# Shaping a minibinder for a histidine utilization repressor

The starting design is a 78-residue helical minibinder that rests mainly on its third helix, supported by the first. Its target is a GntR family transcriptional regulator, the histidine utilization repressor from Cohaesibacter, possibly just one domain of it. Every statement about binding is inferred from computed structures, and nothing has been measured.

Target sequence: MESQTAVKYLAIKELILERIKQKQWPPGSLLPTEIQLAEEFGCARATVNRALAQLAEDGIIDRRRKAGSRVNSLPQRSVRVNIVCAMREIEAKGTDYRYQQLRRSFGLAPEWLCDLVDLPKDIEMLYLQSLHFADDQPFQFQEAWLNATDYPEVVDMDFIKQDPFNWVLREMPFLDTTLYLKAQAAHKHVAKCLDIATGDPVLFRSYHGSWSSKTVCFFRRIYRSDYEMISQG

Starting binder: GNYFGHDLPITKAQFIELLEMVKEEYPDGPTDKELTAFVKQFIKDNLPHVKTDKAIEETTKQLVKFVKAYLAFEKRSQ

Co-folded model of the target and the binder:
Amino acid sequence: MESQTAVKYLAIKELILERIKQKQWPPGSLLPTEIQLAEEFGCARATVNRALAQLAEDGIIDRRRKAGSRVNSLPQRSVRVNIVCAMREIEAKGTDYRYQQLRRSFGLAPEWLCDLVDLPKDIEMLYLQSLHFADDQPFQFQEAWLNATDYPEVVDMDFIKQDPFNWVLREMPFLDTTLYLKAQAAHKHVAKCLDIATGDPVLFRSYHGSWSSKTVCFFRRIYRSDYEMISQG
Amino acid sequence: GNYFGHDLPITKAQFIELLEMVKEEYPDGPTDKELTAFVKQFIKDNLPHVKTDKAIEETTKQLVKFVKAYLAFEKRSQ
Repeated sequence: MESQTAVKYLAIKELILERIKQKQWPPGSLLPTEIQLAEEFGCARATVNRALAQLAEDGIIDRRRKAGSRVNSLPQRSVRVNIVCAMREIEAKGTDYRYQQLRRSFGLAPEWLCDLVDLPKDIEMLYLQSLHFADDQPFQFQEAWLNATDYPEVVDMDFIKQDPFNWVLREMPFLDTTLYLKAQAAHKHVAKCLDIATGDPVLFRSYHGSWSSKTVCFFRRIYRSDYEMISQG
Repeated sequence: GNYFGHDLPITKAQFIELLEMVKEEYPDGPTDKELTAFVKQFIKDNLPHVKTDKAIEETTKQLVKFVKAYLAFEKRSQ
């Protein structure tokens, strides 16, 4: 009962947010009452109350004692970092994309990854290393670890002609994502692949994909220092 | 938004609800026919923006694919 109630309040939150985004309730306008929303969505008043509280904490609505809830007139500004493949980034710059697989192997994840994402030590991963070029210049060095134990369908993929990131977005069950951003000095292998000097600054842009608190995939994407991540909200 | 590498007219919360409903109705797993019918009915009941027969069929195919992938992963990772 409590777990179903928790899932239900998140669904109600999303429904309210979507109506706000569509301007059914414009900025500054008064929302329907909790009772009216509960009736409309066919759920308990407590579920609506919890959803509205979360929206208020997120800065989407403004709840005032005895004045009800209003859509915030000064919306929070944010820039969403979209999960996009290298091909789309490179082609959006008007350059020609080329993909090259460097390595494909099976094995256990390295200890640093197991510690980072709390991965059981007996999970076998498909490890992939690739280089992505813009107009034949190295743009992104990518490493991927794909859970082969719990999603053995990855074993049938060779990824010789296909970026694993694109396949994972379409095929693997991961709705929970975490983005890691980190600047670091390039070690020898990365520097060679990216055609830079060992020790040159690089950007790590990594994604952890999971479902039901279990790791599905991890991507480590490494860029030269002239890389710009551009995202418009 | 694009949650699955496709432009689907379903929110993350709605997809999670669909998964939970399927698990409740079919605790031992649905057949392909059962799942297809269940998803099609879910679309009609919960996704009013999916109106044409073509759109309903295409959305059904994609959601069935995702439901199967998520259920299989959950079972294997226990």

On helix 3, the binder's Tyr70, Phe73 and Glu74 gather around target Trp211, while Lys65 and Arg76 form salt bridges with target Glu171 and Glu153. From helix 1, Ile16 and Leu19 also meet the tryptophan, and Lys12 pairs with target Asp176.

All substitutions are in the binder. Each design is built from and compared with the reference, the best design so far.

## Design 1

Q: Is the Tyr3Phe, Ala13Pro, Tyr70Met variant predicted to bind more poorly than the reference?

A: Yes, it is a poorer predicted binder. Met70 still lies against the target's 173–175 loop and Trp211, but loses the tyrosine's hydrogen bond to the Phe174 backbone. That may outweigh Phe3's closer contact with target Leu175, though Pro13, away from the interface, could also disturb helix 1.

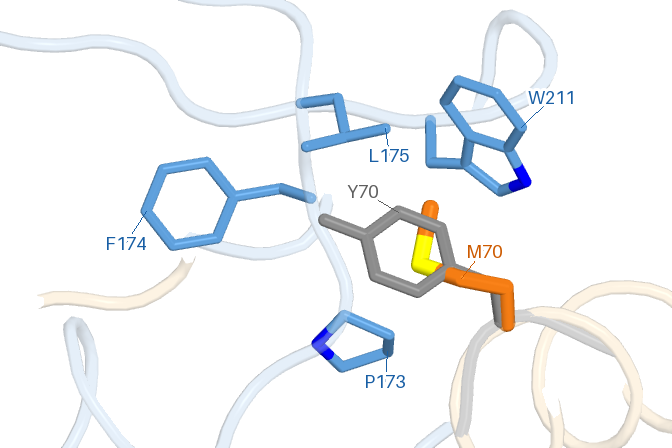
Tyr70Met near target Pro173, Phe174, Leu175 and Trp211, with the old side chain gray, the new one orange and target residues blue. Here and below, any dashes link polar atoms that lie close in one sampled model; the discussion ignores those that don't recur across predictions.

## Design 2

Q: Is the Phe15Glu, Arg76Ile variant a stronger predicted binder?

A: No, it is predicted to be far weaker, with no reliable placement on the target. Glutamate puts a charge where Phe15 touches greasy target Leu175, and isoleucine cannot replace Arg76's salt bridge to target Glu153. Either could be responsible.

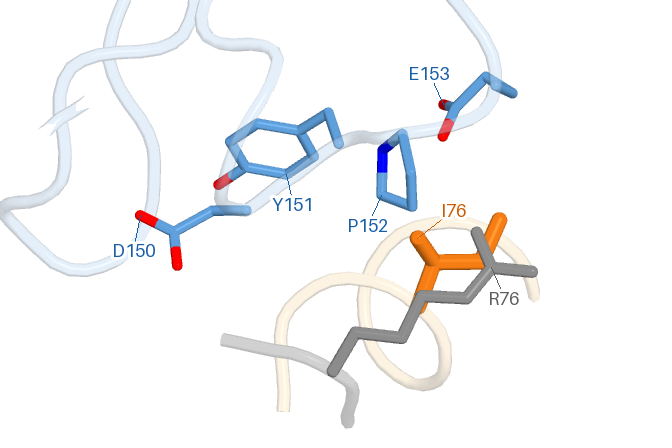
Arg76Ile beside target Asp150, Tyr151, Pro152 and Glu153.

## Design 3

Q: Do the predictions advise avoiding Glu34Gln with Phe42Tyr?

A: No, the pair boosts predicted binding and becomes the reference. Both positions lie on helix 2, without lasting target contact before or after. Elsewhere, binder Tyr70 gains contact with target Phe174 while other contacts lapse, so the interface offers no clear explanation.

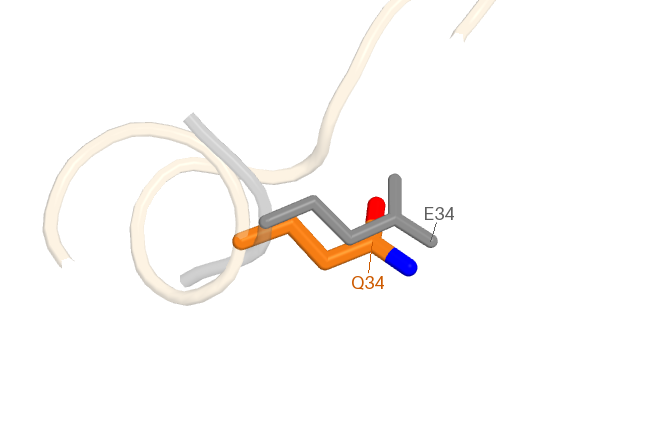
Glu34Gln, with no target residue near enough to draw.

## Design 4

Q: Does Ala69Arg with Ser77Gln strengthen or weaken the modelled complex?

A: It strengthens the modelled complex, and both substitutions carry forward. Where alanine only grazes the target, Arg69 reaches its Tyr151 and Met172 and forms a salt bridge and backbone hydrogen bond with its Glu171. Gln77 trades a hydrogen bond with the target backbone at Lys214 for one at Ser212. The binder also shifts, bringing its Leu8 onto target Pro173 and its Ile10 onto target Phe174. Any of these may help.

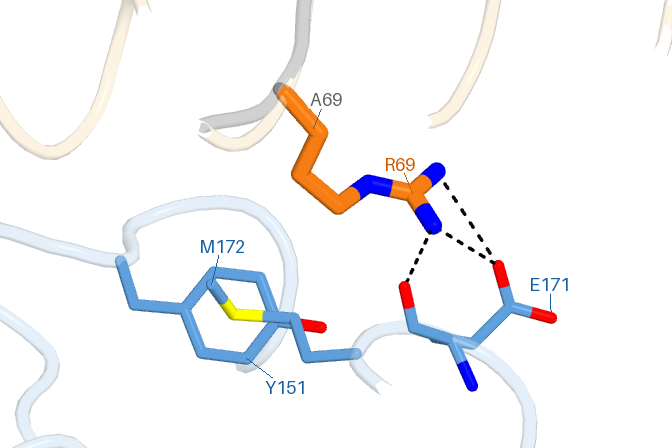
Ala69Arg near target Tyr151, Glu171 and Met172.

## Design 5

Q: Can you tell me whether His49Glu, Phe73Glu and Glu74Arg improve or worsen predicted binding?

A: They worsen predicted binding greatly. Phe73 nestles among target Asp150, Tyr151, Trp211, Lys214 and Val216, whereas glutamate hardly reaches this site, probably a poor home for an acid. Arg74 loses the hydrogen bonds to target Trp211 and Ser212. Position 49 stays off the interface.

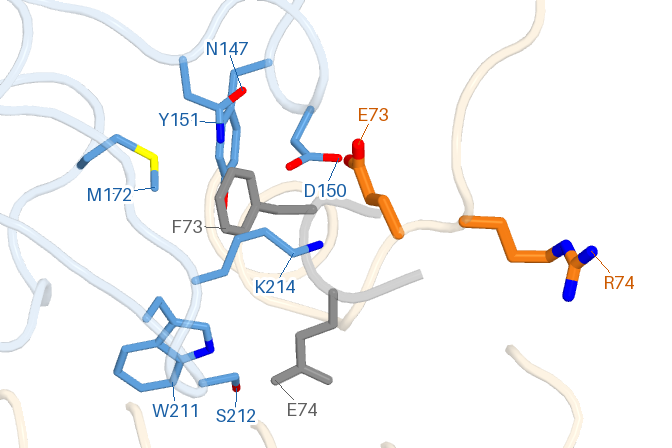
Phe73Glu and Glu74Arg near target Asp150, Tyr151, Trp211, Ser212 and Lys214.

## Design 6

Q: Is the Tyr3Phe, Tyr70Leu variant a poorer predicted binder than the reference?

A: Yes, far poorer: the prediction finds no convincing complex. In the reference, Tyr70 hydrogen-bonds to the target backbone at Met172, Phe174 and Leu175, which a leucine side chain cannot do. Tyr3 only brushes the target, making position 70 the likelier cause.

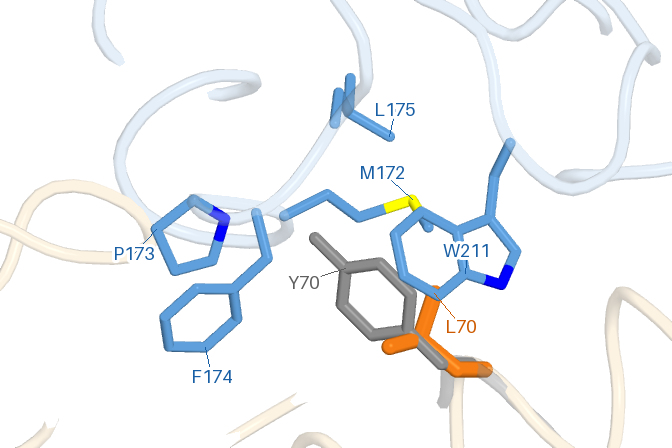
Tyr70Leu laid onto the reference pose, near target residues 172–175 and Trp211.

## Design 7

Q: Is the Pro48Thr, Lys65Leu, Phe66Leu variant expected to bind more strongly?

A: No, it is expected to bind much more weakly, and its position is uncertain. Phe66 covers target Glu171, Pro173 and Phe174, perhaps better than a smaller leucine can. Leu65 also removes a positive charge near target Glu171, while loop residue Pro48 has no stable contact to lose.

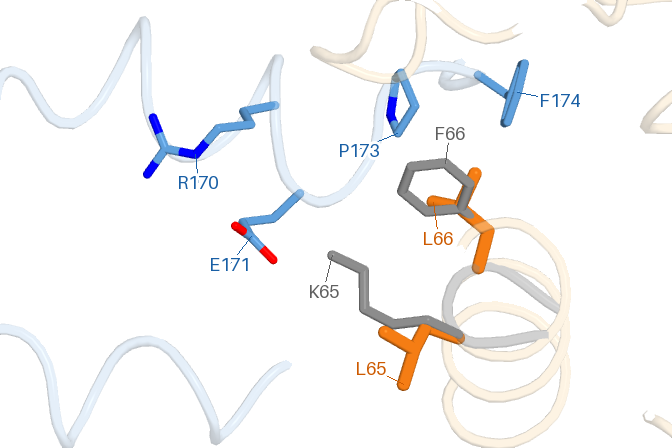
Phe66Leu and Lys65Leu laid onto the reference pose, near target Arg170, Glu171, Pro173 and Phe174.

## Design 8

Q: Going by the predictions, should Ile10Val with Pro48Tyr be avoided?

A: Yes, predicted binding drops sharply, leaving no dependable binding mode. Valine shortens a side chain that rests on target Phe174, and replacing proline may loosen a binder loop. Contacts alone do not explain so large a fall.

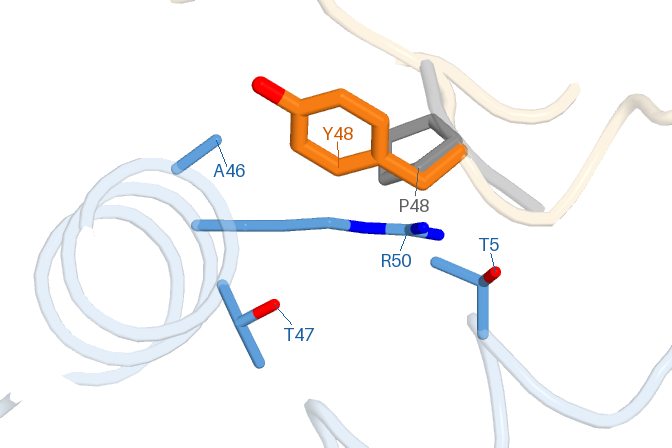
Pro48Tyr laid onto the reference pose, with target Thr5, Ala46, Thr47 and Arg50.

## Design 9

Q: Do Asp7Gly, Arg69Val and Gln77Ser strengthen or weaken the predicted complex?

A: They strengthen the predicted complex, giving a new reference. Val69 keeps only the contact with target Met172, so the arginine's salt bridge appears dispensable. The restored Ser77 again touches target Asp150 and hydrogen-bonds to Lys214 through the backbone. Position 7 stays off the target, but the binder shifts and its Lys12 gains a hydrogen bond to the target's Phe174 backbone. No single substitution can take the credit.

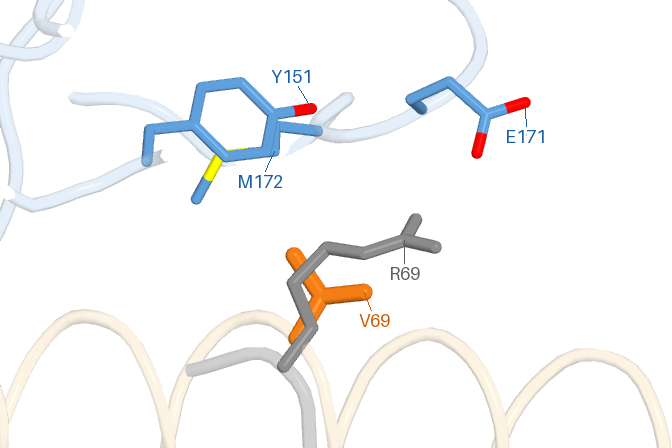
Arg69Val near target Tyr151, Glu171 and Met172.

## Design 10

Q: Can you tell me whether Tyr70Gln with Phe73Ala improves or worsens modelled binding?

A: It worsens modelled binding considerably. Gln70 hydrogen-bonds to target Tyr151 and Trp211 but lets go of the 172–175 loop, and Ala73 retains only target Tyr151. The new polar contacts apparently cannot replace two large rings.

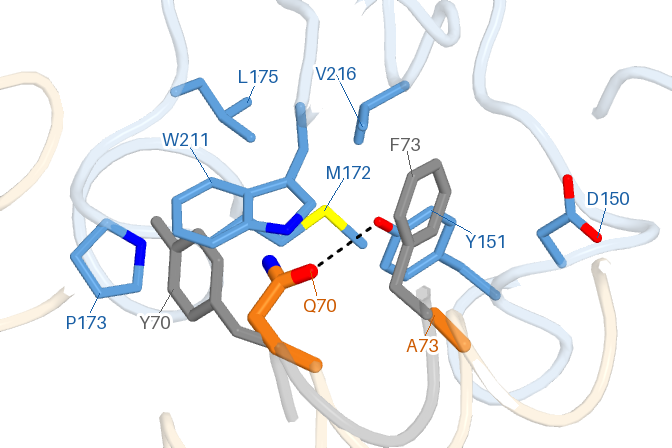
Tyr70Gln and Phe73Ala near target Tyr151, Met172, Leu175, Trp211 and Val216.

## Design 11

Q: Is the Leu19Pro, Phe66Tyr, Glu74Ala variant predicted to be a poorer binder?

A: Yes, much poorer, with no trustworthy predicted arrangement. Leu19 and Glu74 both touch target Trp211. Proline may break helix 1, and alanine cannot accept glutamate's hydrogen bond. Tyr66 adds a hydroxyl near target Pro173 and Phe174, with an effect that cannot be separated out.

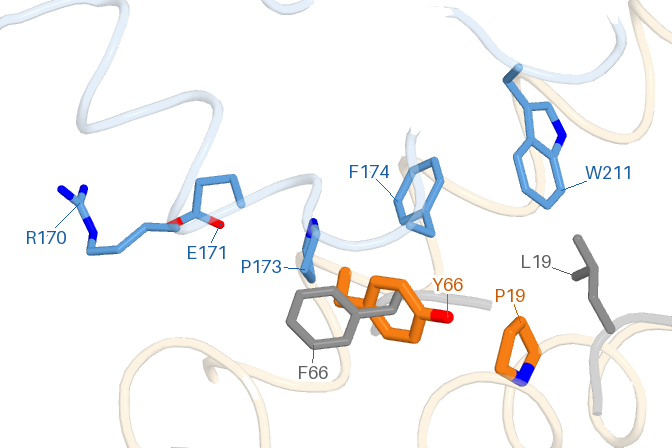
Phe66Tyr and Leu19Pro near target Glu171, Pro173, Phe174 and Trp211.

## Design 12

Q: Is the Val39Thr, Phe66Leu variant a stronger binder in the prediction?

A: No, it is predicted to be far weaker and cannot be placed with confidence. This repeats design 7's loss of the ring against target Pro173 and Phe174, suggesting that it matters. However, making Val39 polar could unsettle helix 2, even without target contact.

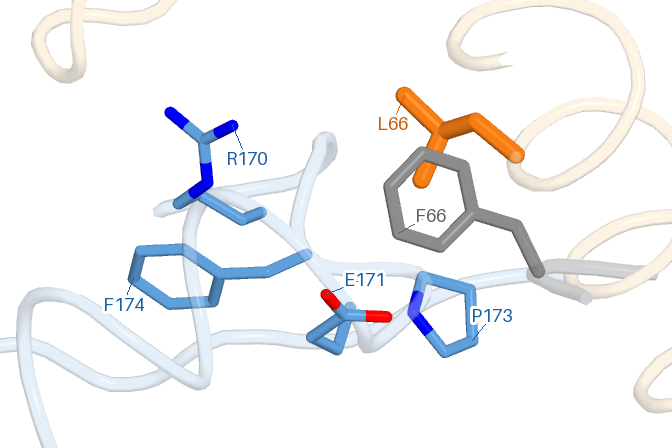
Phe66Leu near target Arg170, Glu171, Pro173 and Phe174.

## Design 13

Q: Do the predictions argue for avoiding Ile16Glu, Arg76Lys and Ser77Glu?

A: Yes, predicted binding drops. Glu16 still touches target Trp211 but brings a like charge near target Asp176. Lys76 stays positive yet loses the salt bridge to target Glu153, and Glu77 gives up serine's hold on target Lys214. Acids seem ill suited to these positions near target aspartates.

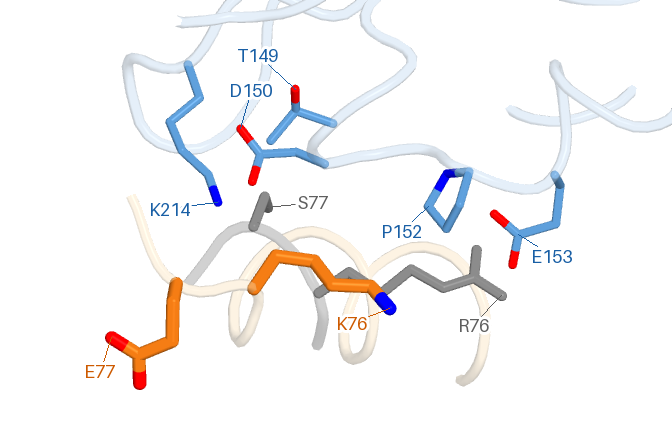
Arg76Lys and Ser77Glu near target Asp150, Pro152, Glu153 and Lys214.

## Design 14

Q: Does Phe73Leu with Arg76Glu strengthen or weaken the computed complex?

A: It weakens the computed complex markedly. Leu73 keeps target Trp211 and Val216 but loses Asp150 and Tyr151. Glu76 leaves the acidic patch at target Asp150 and Glu153, plausibly through repulsion, and binder Ser77 loses its contacts too.

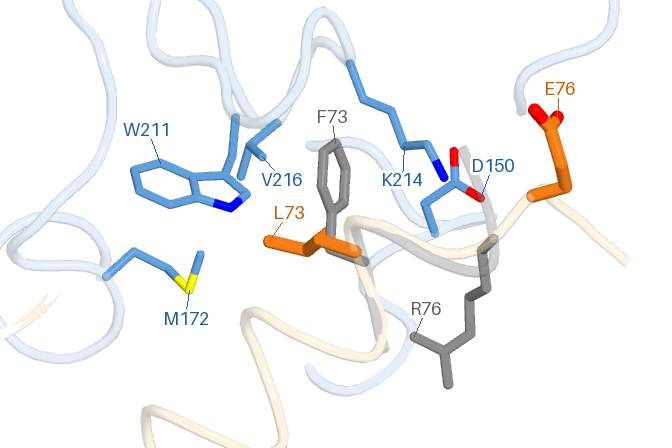
Phe73Leu and Arg76Glu near target Asp150, Trp211, Lys214 and Val216.

## Design 15

Q: Can you tell me whether Leu19Ile with Tyr70Val improves or worsens predicted binding?

A: It worsens predicted binding severely. Ile19 no longer holds target Trp211. Val70 touches target Phe174 and Trp211 but makes none of tyrosine's hydrogen bonds, and binder Leu8 and Ile10 slip off the target loop. Greasy contact alone seems insufficient here.

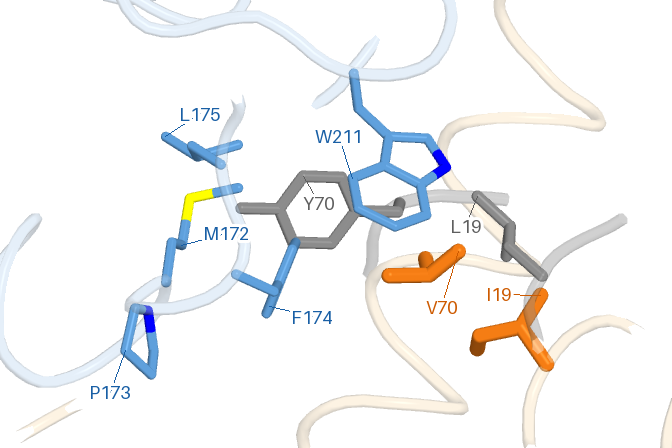
Tyr70Val and Leu19Ile near target residues 172–175 and Trp211.

## Design 16

Q: Is the Val69Tyr, Phe73Tyr variant a poorer predicted binder than the reference?

A: Yes, it is predicted to be far poorer. Tyr69 adds contacts with target Tyr151 and Glu153, and Tyr73 hydrogen-bonds to the target's Thr215 backbone. Yet position 73 loses target Tyr151 and Lys214, and binder Lys12 and Tyr70 each lose a contact with the target loop. The added bulk may push the binder out of place.

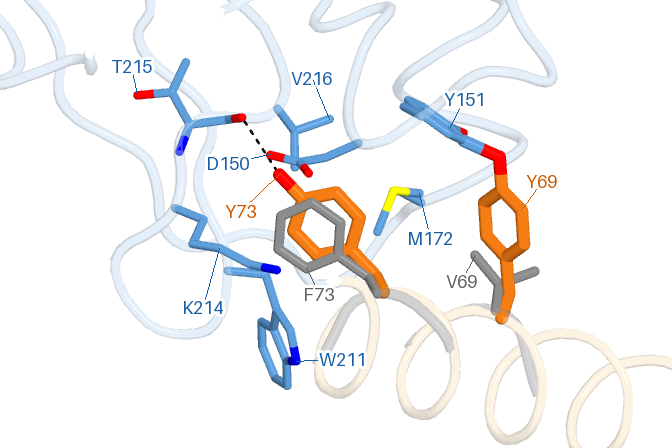
Phe73Tyr and Val69Tyr near target Asp150, Tyr151, Met172, Trp211 and Thr215.

## The best design

Design 9 is best overall, with a confidently modelled interface and far better predicted binding than the start. Its net substitutions are Asp7Gly, Glu34Gln, Phe42Tyr and Ala69Val.

Final binder: GNYFGHGLPITKAQFIELLEMVKEEYPDGPTDKQLTAFVKQYIKDNLPHVKTDKAIEETTKQLVKFVKVYLAFEKRSQ

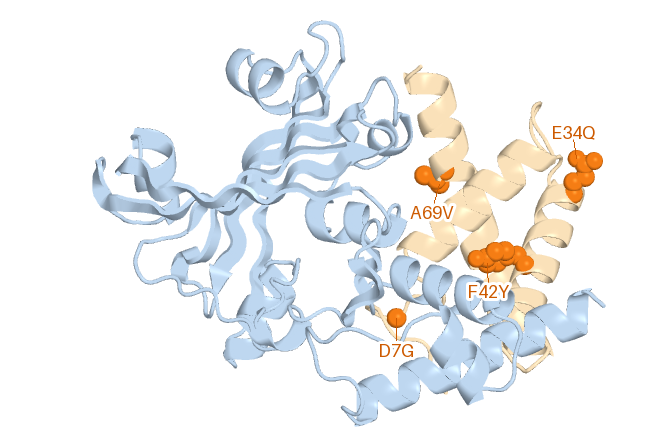
The final complex, with the target pale blue, the binder pale orange and side chains that differ from the start as orange spheres.

## What this target wants

Every design combines substitutions, so individual preferences remain inferences. The predictions favor three aromatic binder residues: Phe66 against target Pro173 and Phe174, Tyr70 hydrogen-bonding to that loop's backbone, and Phe73 among target Tyr151, Trp211 and Val216.

Around them, they favor hydrophobic binder side chains at 8, 10 and 15 for target Phe174, and at 16 and 19 for target Trp211, which also hydrogen-bonds to binder Glu74. The binder's Lys12, Lys65 and Arg76 suit the target's Asp176, Glu171 and Glu153, respectively. Compact valine at 69 and serine at 77 complete the best combination.

The predictions discourage replacing the three aromatics, even with similar residues, putting acids at binder positions 15, 16, 73, 76 or 77, and introducing proline into helix 1.